# Designing a nanobody against a RelE/ParE family toxin

The target is a type II toxin-antitoxin system RelE/ParE family toxin from Longimicrobium sp.

Target sequence: MARGLIWTDPVLEDIEELASTLERYSSAYSVTVVRALRKQAERLPLFPFSGRIVPEWGNPAYREVIVFRRYRLIYRLEPEVVIIETVQDTRIPLPGWH

Starting nanobody, numbered sequentially: QVQLVESGGGSAQPGGSLRLSCAVSGSLFNLYAMGWFRQAPGKQRELVARIRAGTGYINYADSVKGRFTISRDNGWNTVYLQSNSLKPEDSAVYYCNVRLYPRGSYSPEDYWGQGTQVTVSS

A model of the two together, with the target as the first chain:
């Protein structure tokens, strides 16, 4: 019933760098942010349509959930898997397609 | 397809500055990063500076930290490299790079410009 969950290599790299950056300010906050990202992603196989369609792309296969009003966790839905494609800072413009 | 056109290369004296620009056109769907690499004669191509599209994280080669600054416009249509305090060892062909993951993380696509020569007098 539940889909698999796949973390892409680019996302894992971005999360690692985010954690390292946040740790300079607060180790506790860094842990909290990383834990929240992981927890939110782990719910997506059970609730795959809980995220909204990414407005910049307008493609129903790509959805997002927002973590701490700061991080867009963008995922792609396939029949058997949820793929975590991008962690996007809400303050950085997401390129559209052209 | 993505097209990249570098400009701003040329000659400089030691301690001088150059500003490189890269005009980016085409589809940037699922953009991972934009950056600058360089290659000097007889050496391997090396990363100079790179900015991650999602997080904004910037990575510099140790040899240019504090002297070079990468930046971009809001639309990701241009990426810049401000190169200050130039040294003869900075002489190289500089290449703009765009990396996309258009089919997800398993199939990265890299696009390269033709390169622009930077020559710093010895």
């Amino acid at each position: 019933m539940a889909r698999g969950l796949i973390w892409t290599d680019p996302v894992l790299e971005d999360i690692e760098e985010l954690a390292s950056t946040l740790e300079r300010y607060s180790s506790a906050y860094s842990v909290t942010v990383v834990r929240a990202l992981r927890k939110q992603a782990e719910r997506l196989p059970l609730f795959p349509f809980s995220g909204r369609i990414v407005p910049e792309w307008g493609n129903p296969a790509y959805r997002e959930v927002i973590v701490f009003r700061r991080y867009r966790l963008i995922y792609r839905l396939e029949p058997e898997v949820v793929i975590i494609e991008t962690v996007q800072d809400t303050r950085i413009p997401l390129p559209g397609w052209h | 397809q993505v097209q990249l056109v570098e400009s701003g290369g040329g000659s400089a004296q030691p301690g001088g500055s150059l500003r490189l620009s890269c005009a980016v056109s085409g589809s940037l769907f699922n953009l991972y990063a934009m950056g600058w690499f360089r290659q000097a004669p007889g050496k391997q191509r090396e990363l100079v500076a790179r900015i991650r599209a999602g997080t904004g994280y910037i990575n510099y080669a140790d040899s240019v930290k504090g002297r070079f600054t990468i930046s971009r416009d809001n639309g990701w249509n241009t990426v810049y490299l401000q190169s200050n305090s130039l040294k003869p060892e900075d002489s190289a062909v500089y290449y703009c790079n765009v990396r996309l993951y258009p089919r997800g993380s398993y199939s990265p696509e890299d696009y390269w410009g033709q390169g622009t020569q930077v020559t710093v007098s010895s």

Every structure and every gain or loss in binding below comes from computation, and none has been checked by measurement.

## Design 1: G54→S

Problem: What does G54→S in the binder's CDR2 do?

Solution: Predicted affinity rises, and this becomes the baseline. Serine keeps glycine's backbone hydrogen bond with target D89 and adds a bond to target D14. Its small hydroxyl probably supplies a polar partner without crowding the backbone pairing.

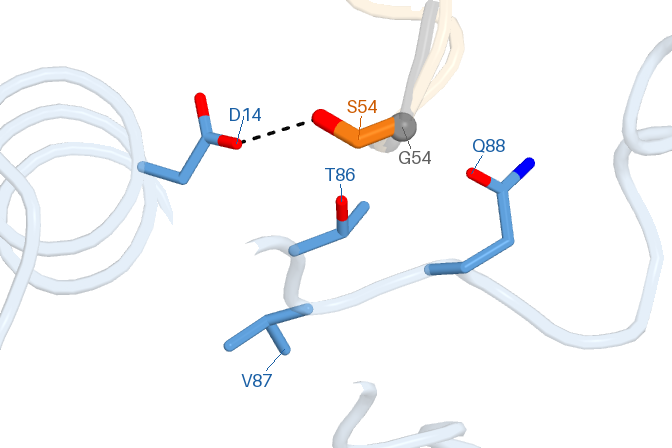
G54→S near target D14, T86, V87 and Q88, with the old side chain gray, the new one orange and target residues blue. Dashes in these pictures mark polar contacts in a single prediction; the description keeps to bonds found in a majority of the models.

## Design 2: L31→F

Problem: How does L31→F in CDR1 fare?

Solution: Predicted affinity falls sharply, so the baseline stays. Phenylalanine rests against target P95 as leucine did, but binder W76 loses that proline. The larger ring may displace its neighbor, a cost that new contacts elsewhere do not repay.

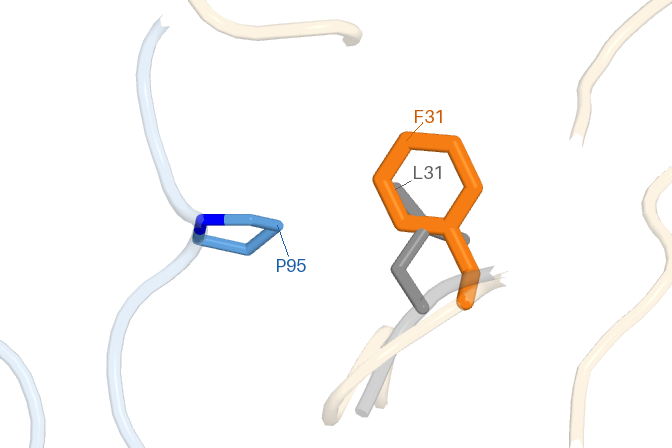
L31→F beside target P95.

## Design 3: Y32→Q, R103→Y, S105→G

Problem: What follows from Y32→Q in CDR1 with R103→Y and S105→G in CDR3?

Solution: Predicted affinity falls, and the swaps are dropped. Glutamine keeps the hydrogen bond to target E13 but lacks tyrosine's contact with target P10. G105 gives up serine's contact with target T8, and position 103 contributes little either way. Thinner packing could explain the loss.

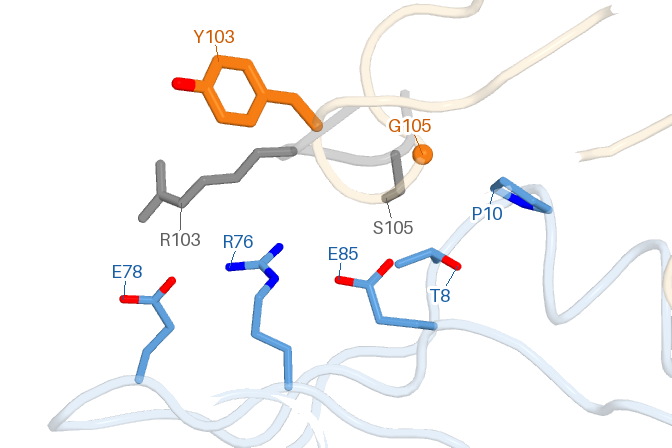
S105→G and R103→Y with target T8, P10, R76 and E85.

## Design 4: R52→N, Y57→F, Y106→H

Problem: Do R52→N and Y57→F in CDR2, with Y106→H in CDR3, help or hurt?

Solution: Together they raise predicted affinity and form the new baseline. N52 replaces a salt bridge to target D14 with a hydrogen bond. Binder F57 extends tyrosine's contact with target E17 to L18 and T21, while H106 just reaches target D9. Broader packing along the helix may help, though no swap is tested alone.

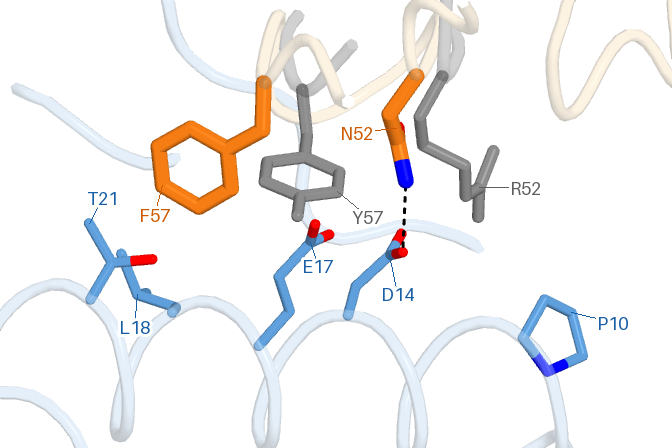
Y57→F and R52→N with target D14, E17, L18 and T21.

## Design 5: S54→L, G56→L

Problem: What happens with S54→L and G56→L in CDR2?

Solution: Predicted affinity falls steeply, with no reliable binding arrangement, and the baseline stands. S54 had lain against target Q88 and paired with D89, while G56 grazed target I92. Leucines may overcrowd this turn.

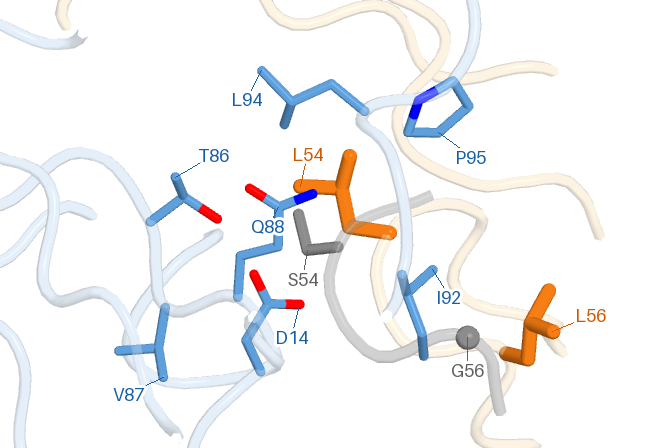
S54→L and G56→L near target D14, Q88 and I92.

## Design 6: L28→F, S54→R, G56→F

Problem: How does the binder respond to L28→F in CDR1 with S54→R and G56→F?

Solution: A large fall in predicted affinity leaves the baseline unchanged. L28 had only brushed target P95. The variant cannot be placed with confidence, so crowding in CDR2 is again only a guess.

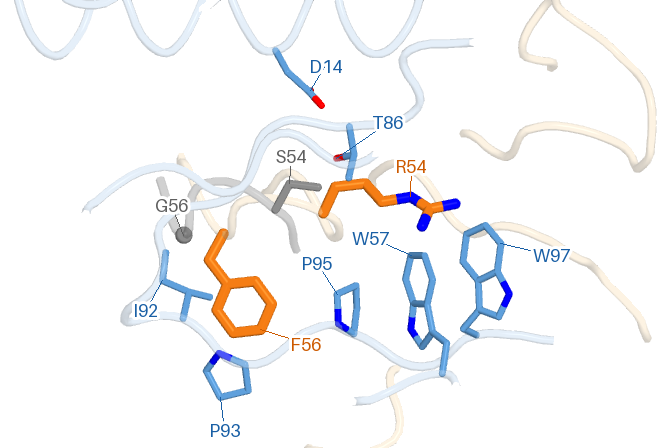
S54→R and G56→F near target D14, T86, I92 and P95.

## Design 7: F29→D

Problem: What is the effect of F29→D in CDR1?

Solution: Predicted affinity falls, and phenylalanine stays. Its ring had nestled against target W57, Y62 and W97, whereas aspartate only skims W97 and H98. A charged group probably suits this aromatic patch poorly.

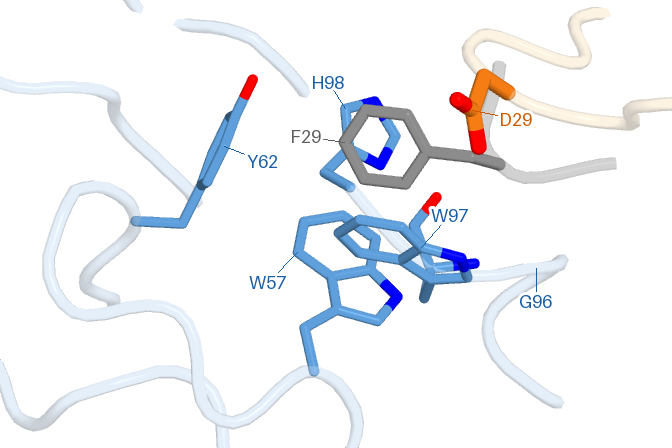
F29→D among target W57, Y62, W97 and H98.

## Design 8: F29→S, N30→K

Problem: What about F29→S together with N30→K?

Solution: Predicted affinity rises, making this the baseline. S29 abandons the aromatic patch, but K30, replacing an asparagine with no lasting contact, lies against target P10 and forms a salt bridge with D14. The binder repositions: N52 trades target D14 for E17, and S54 bonds to the backbone of target V87. Lysine suits this acidic helix, although the gain belongs to the pair.

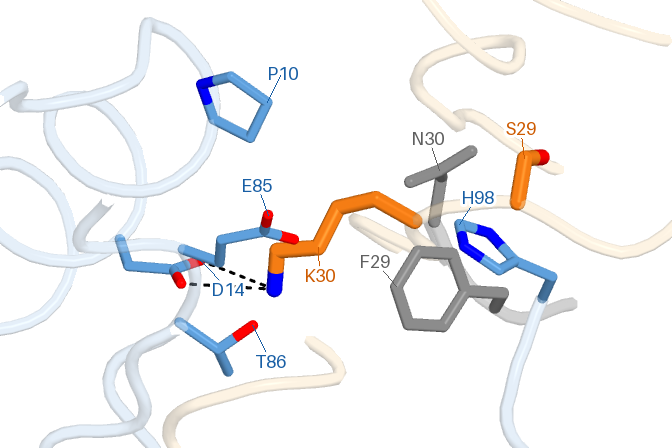
F29→S and N30→K with target P10, D14 and H98, the old binder laid onto the new pose.

## Design 9: L28→M, T55→H, G56→L

Problem: Where do L28→M, T55→H and G56→L lead?

Solution: Predicted affinity falls a long way, and none is kept. M28 preserves the contact with target W97, and L56 reaches target D89, R91 and I92. However, H55 loses threonine's contact with target L18, and S54 loses its bond to target V87. The added bulk may unseat CDR2.

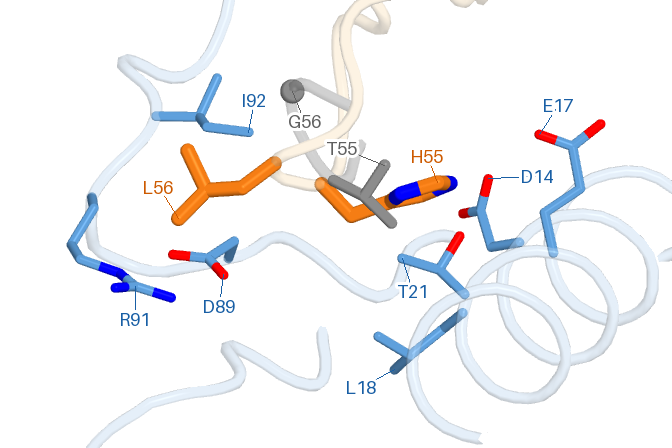
T55→H and G56→L with target E17, L18, D89 and I92.

## Design 10: N52→R, R103→S

Problem: What comes of N52→R with R103→S?

Solution: The result is a steep fall in predicted affinity, and the baseline holds. R52 leaves target E17 to engage P10 and D14, both of which binder K30 loses. Position 103 remains peripheral. The two positive side chains appear to compete for one site.

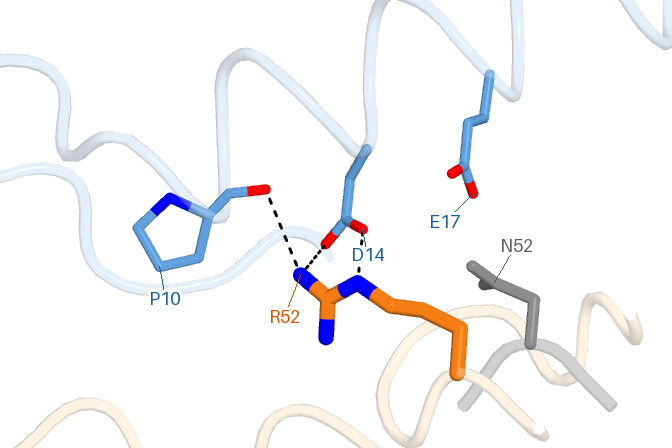
N52→R with target P10, D14 and E17.

## Design 11: S54→G, H106→Y

Problem: What if S54→G and H106→Y restore the starting residues?

Solution: Predicted affinity falls, so both are discarded. G54 still pairs with target D89 but loses the bond to V87. Y106 touches target P10 instead of hydrogen bonding to D9 as histidine did. Either lost bond could matter.

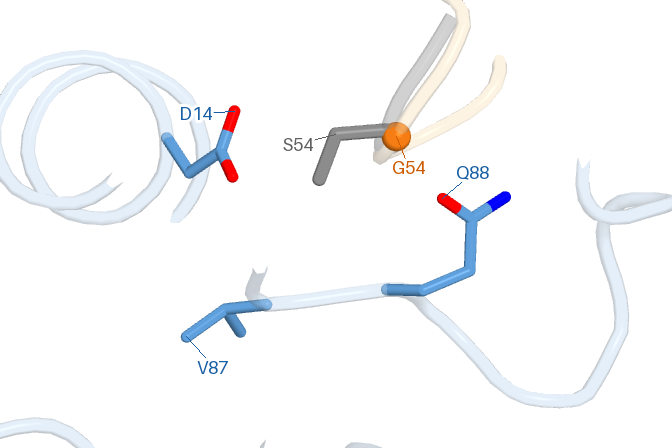
S54→G near target D14, V87 and Q88.

## Design 12: L28→M, A53→L

Problem: How does L28→M do alongside A53→L in CDR2?

Solution: Predicted affinity falls heavily, no dependable complex emerges, and the baseline remains. A53 had bonded through its backbone to target Q88, where leucine may not fit. M28 still reached target W97 in design 9, which casts more suspicion on L53.

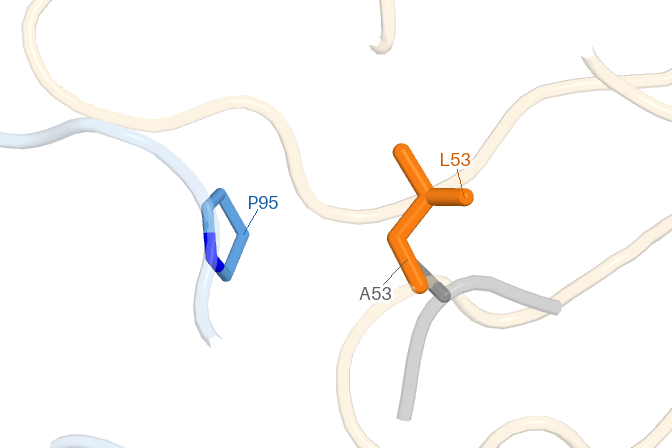
A53→L with target P95.

## Design 13: L28→I, A53→Q, S54→K

Problem: What do L28→I, A53→Q and S54→K bring?

Solution: They bring a large fall in predicted affinity and are set aside. The binder's position is uncertain, but longer side chains at 53 and 54 may obstruct the bonds to target V87, Q88 and D89, even when polar.

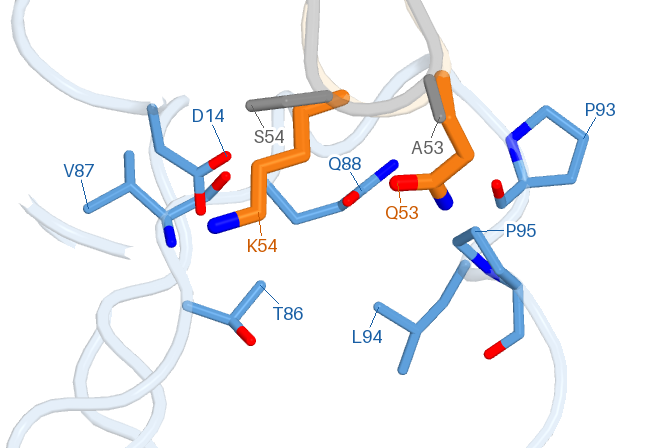
S54→K and A53→Q near target V87, Q88 and P95, the variant laid onto the earlier design's pose.

## Design 14: S29→R, L31→A, G56→S

Problem: How do S29→R, L31→A and G56→S play out?

Solution: Predicted affinity falls drastically, and the baseline is retained. Alanine removes much of the side chain that covered target P95. With no trustworthy structure, that cannot be separated from the other swaps.

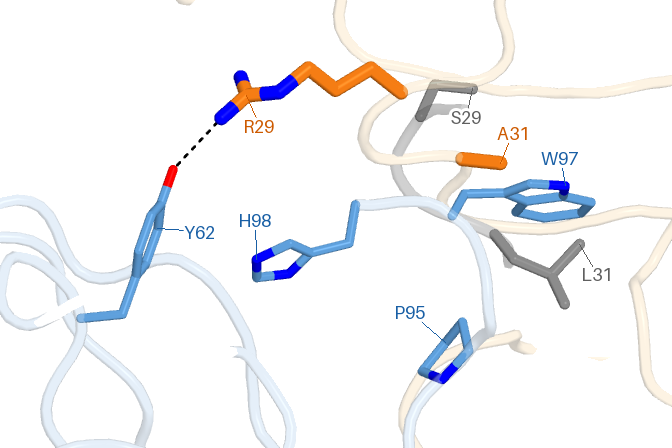
S29→R and L31→A near target Y62, P95 and W97.

## Design 15: L28→G, S54→Y

Problem: What results from L28→G with S54→Y?

Solution: Predicted affinity falls far below the baseline, which stays. Y54 keeps the pairing with target D89 and touches T86, Q88, L94 and P95, but loses the bond to V87. G28 lets go of target W97. The new contacts apparently cannot offset these losses.

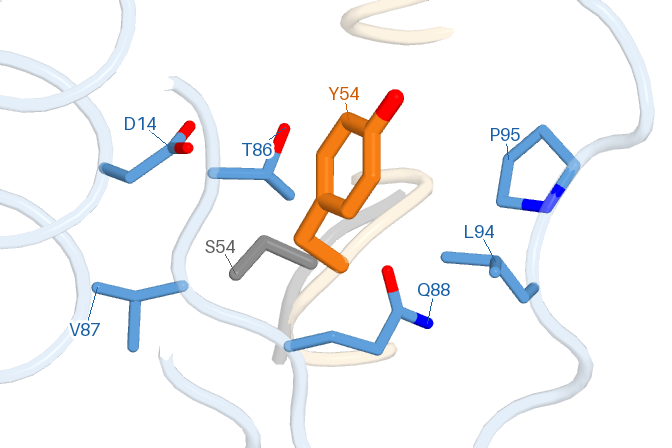
S54→Y with target T86, V87, Q88, L94 and P95.

## Design 16: S29→V

Problem: What does S29→V do by itself?

Solution: Predicted affinity is about level, and serine is kept. V29 gains a backbone hydrogen bond to target H98 where serine had no regular partner, with no evident benefit.

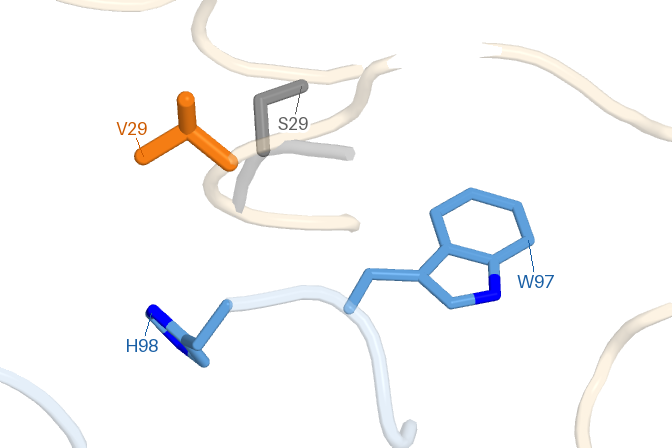
S29→V beside target W97 and H98.

## Design 17: A53→L, G56→A, Y101→W

Problem: How do A53→L and G56→A combine with Y101→W in CDR3?

Solution: Predicted affinity falls sharply, and the swaps are rejected. Y101 had rested on target D9 and P10. As with earlier enlargements of A53, no convincing complex appears, so tryptophan's own effect is unknown.

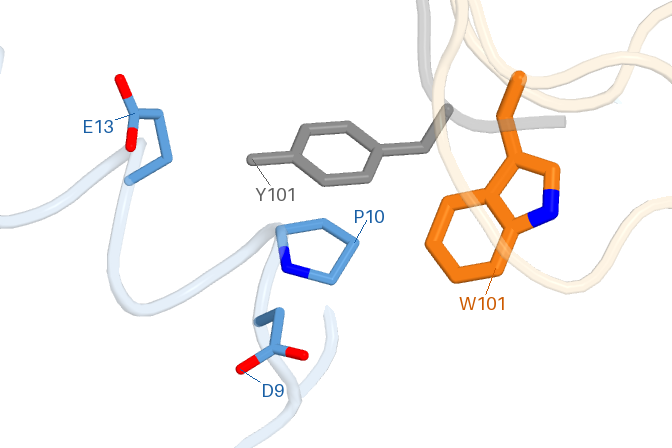
Y101→W near target D9, P10 and E13, the variant laid onto the earlier design's pose.

## What this target wants

The best overall is design 8, with far higher predicted affinity than the start. It carries F29→S, N30→K, R52→N, G54→S, Y57→F and Y106→H.

Final sequence: QVQLVESGGGSAQPGGSLRLSCAVSGSLSKLYAMGWFRQAPGKQRELVARINASTGFINYADSVKGRFTISRDNGWNTVYLQSNSLKPEDSAVYYCNVRLYPRGSHSPEDYWGQGTQVTVSS

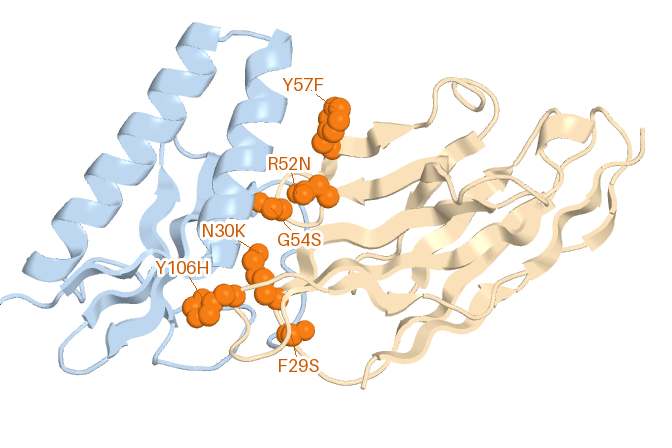
The final complex, with the target pale blue, the binder pale orange and side chains that differ from the start as orange spheres.

Along the target's acidic helix, the predictions favor a binder with K30 bridging to D14, Y32 bonding to E13 and E17, Y101 against D9 and P10, and H106 bonding to D9. Neutral N52, compact T55 and aromatic F57 cover the stretch from target E17 to R24.

At the target's V87 to D89 strand, they favor a small CDR2 turn of A53, S54 and G56. Near the target's tail, binder L28 meets W97, L31 and W76 cover P95, and framework R72, N74 and W76 hold P93. Binder position 29 then accepts serine or valine.

The predictions argue against phenylalanine at 31, aspartate at 29, and arginine at 52 alongside K30. They also disfavor enlarging the turn: every design that enlarges A53, S54 or G56 falls sharply in predicted affinity, though always with other swaps present.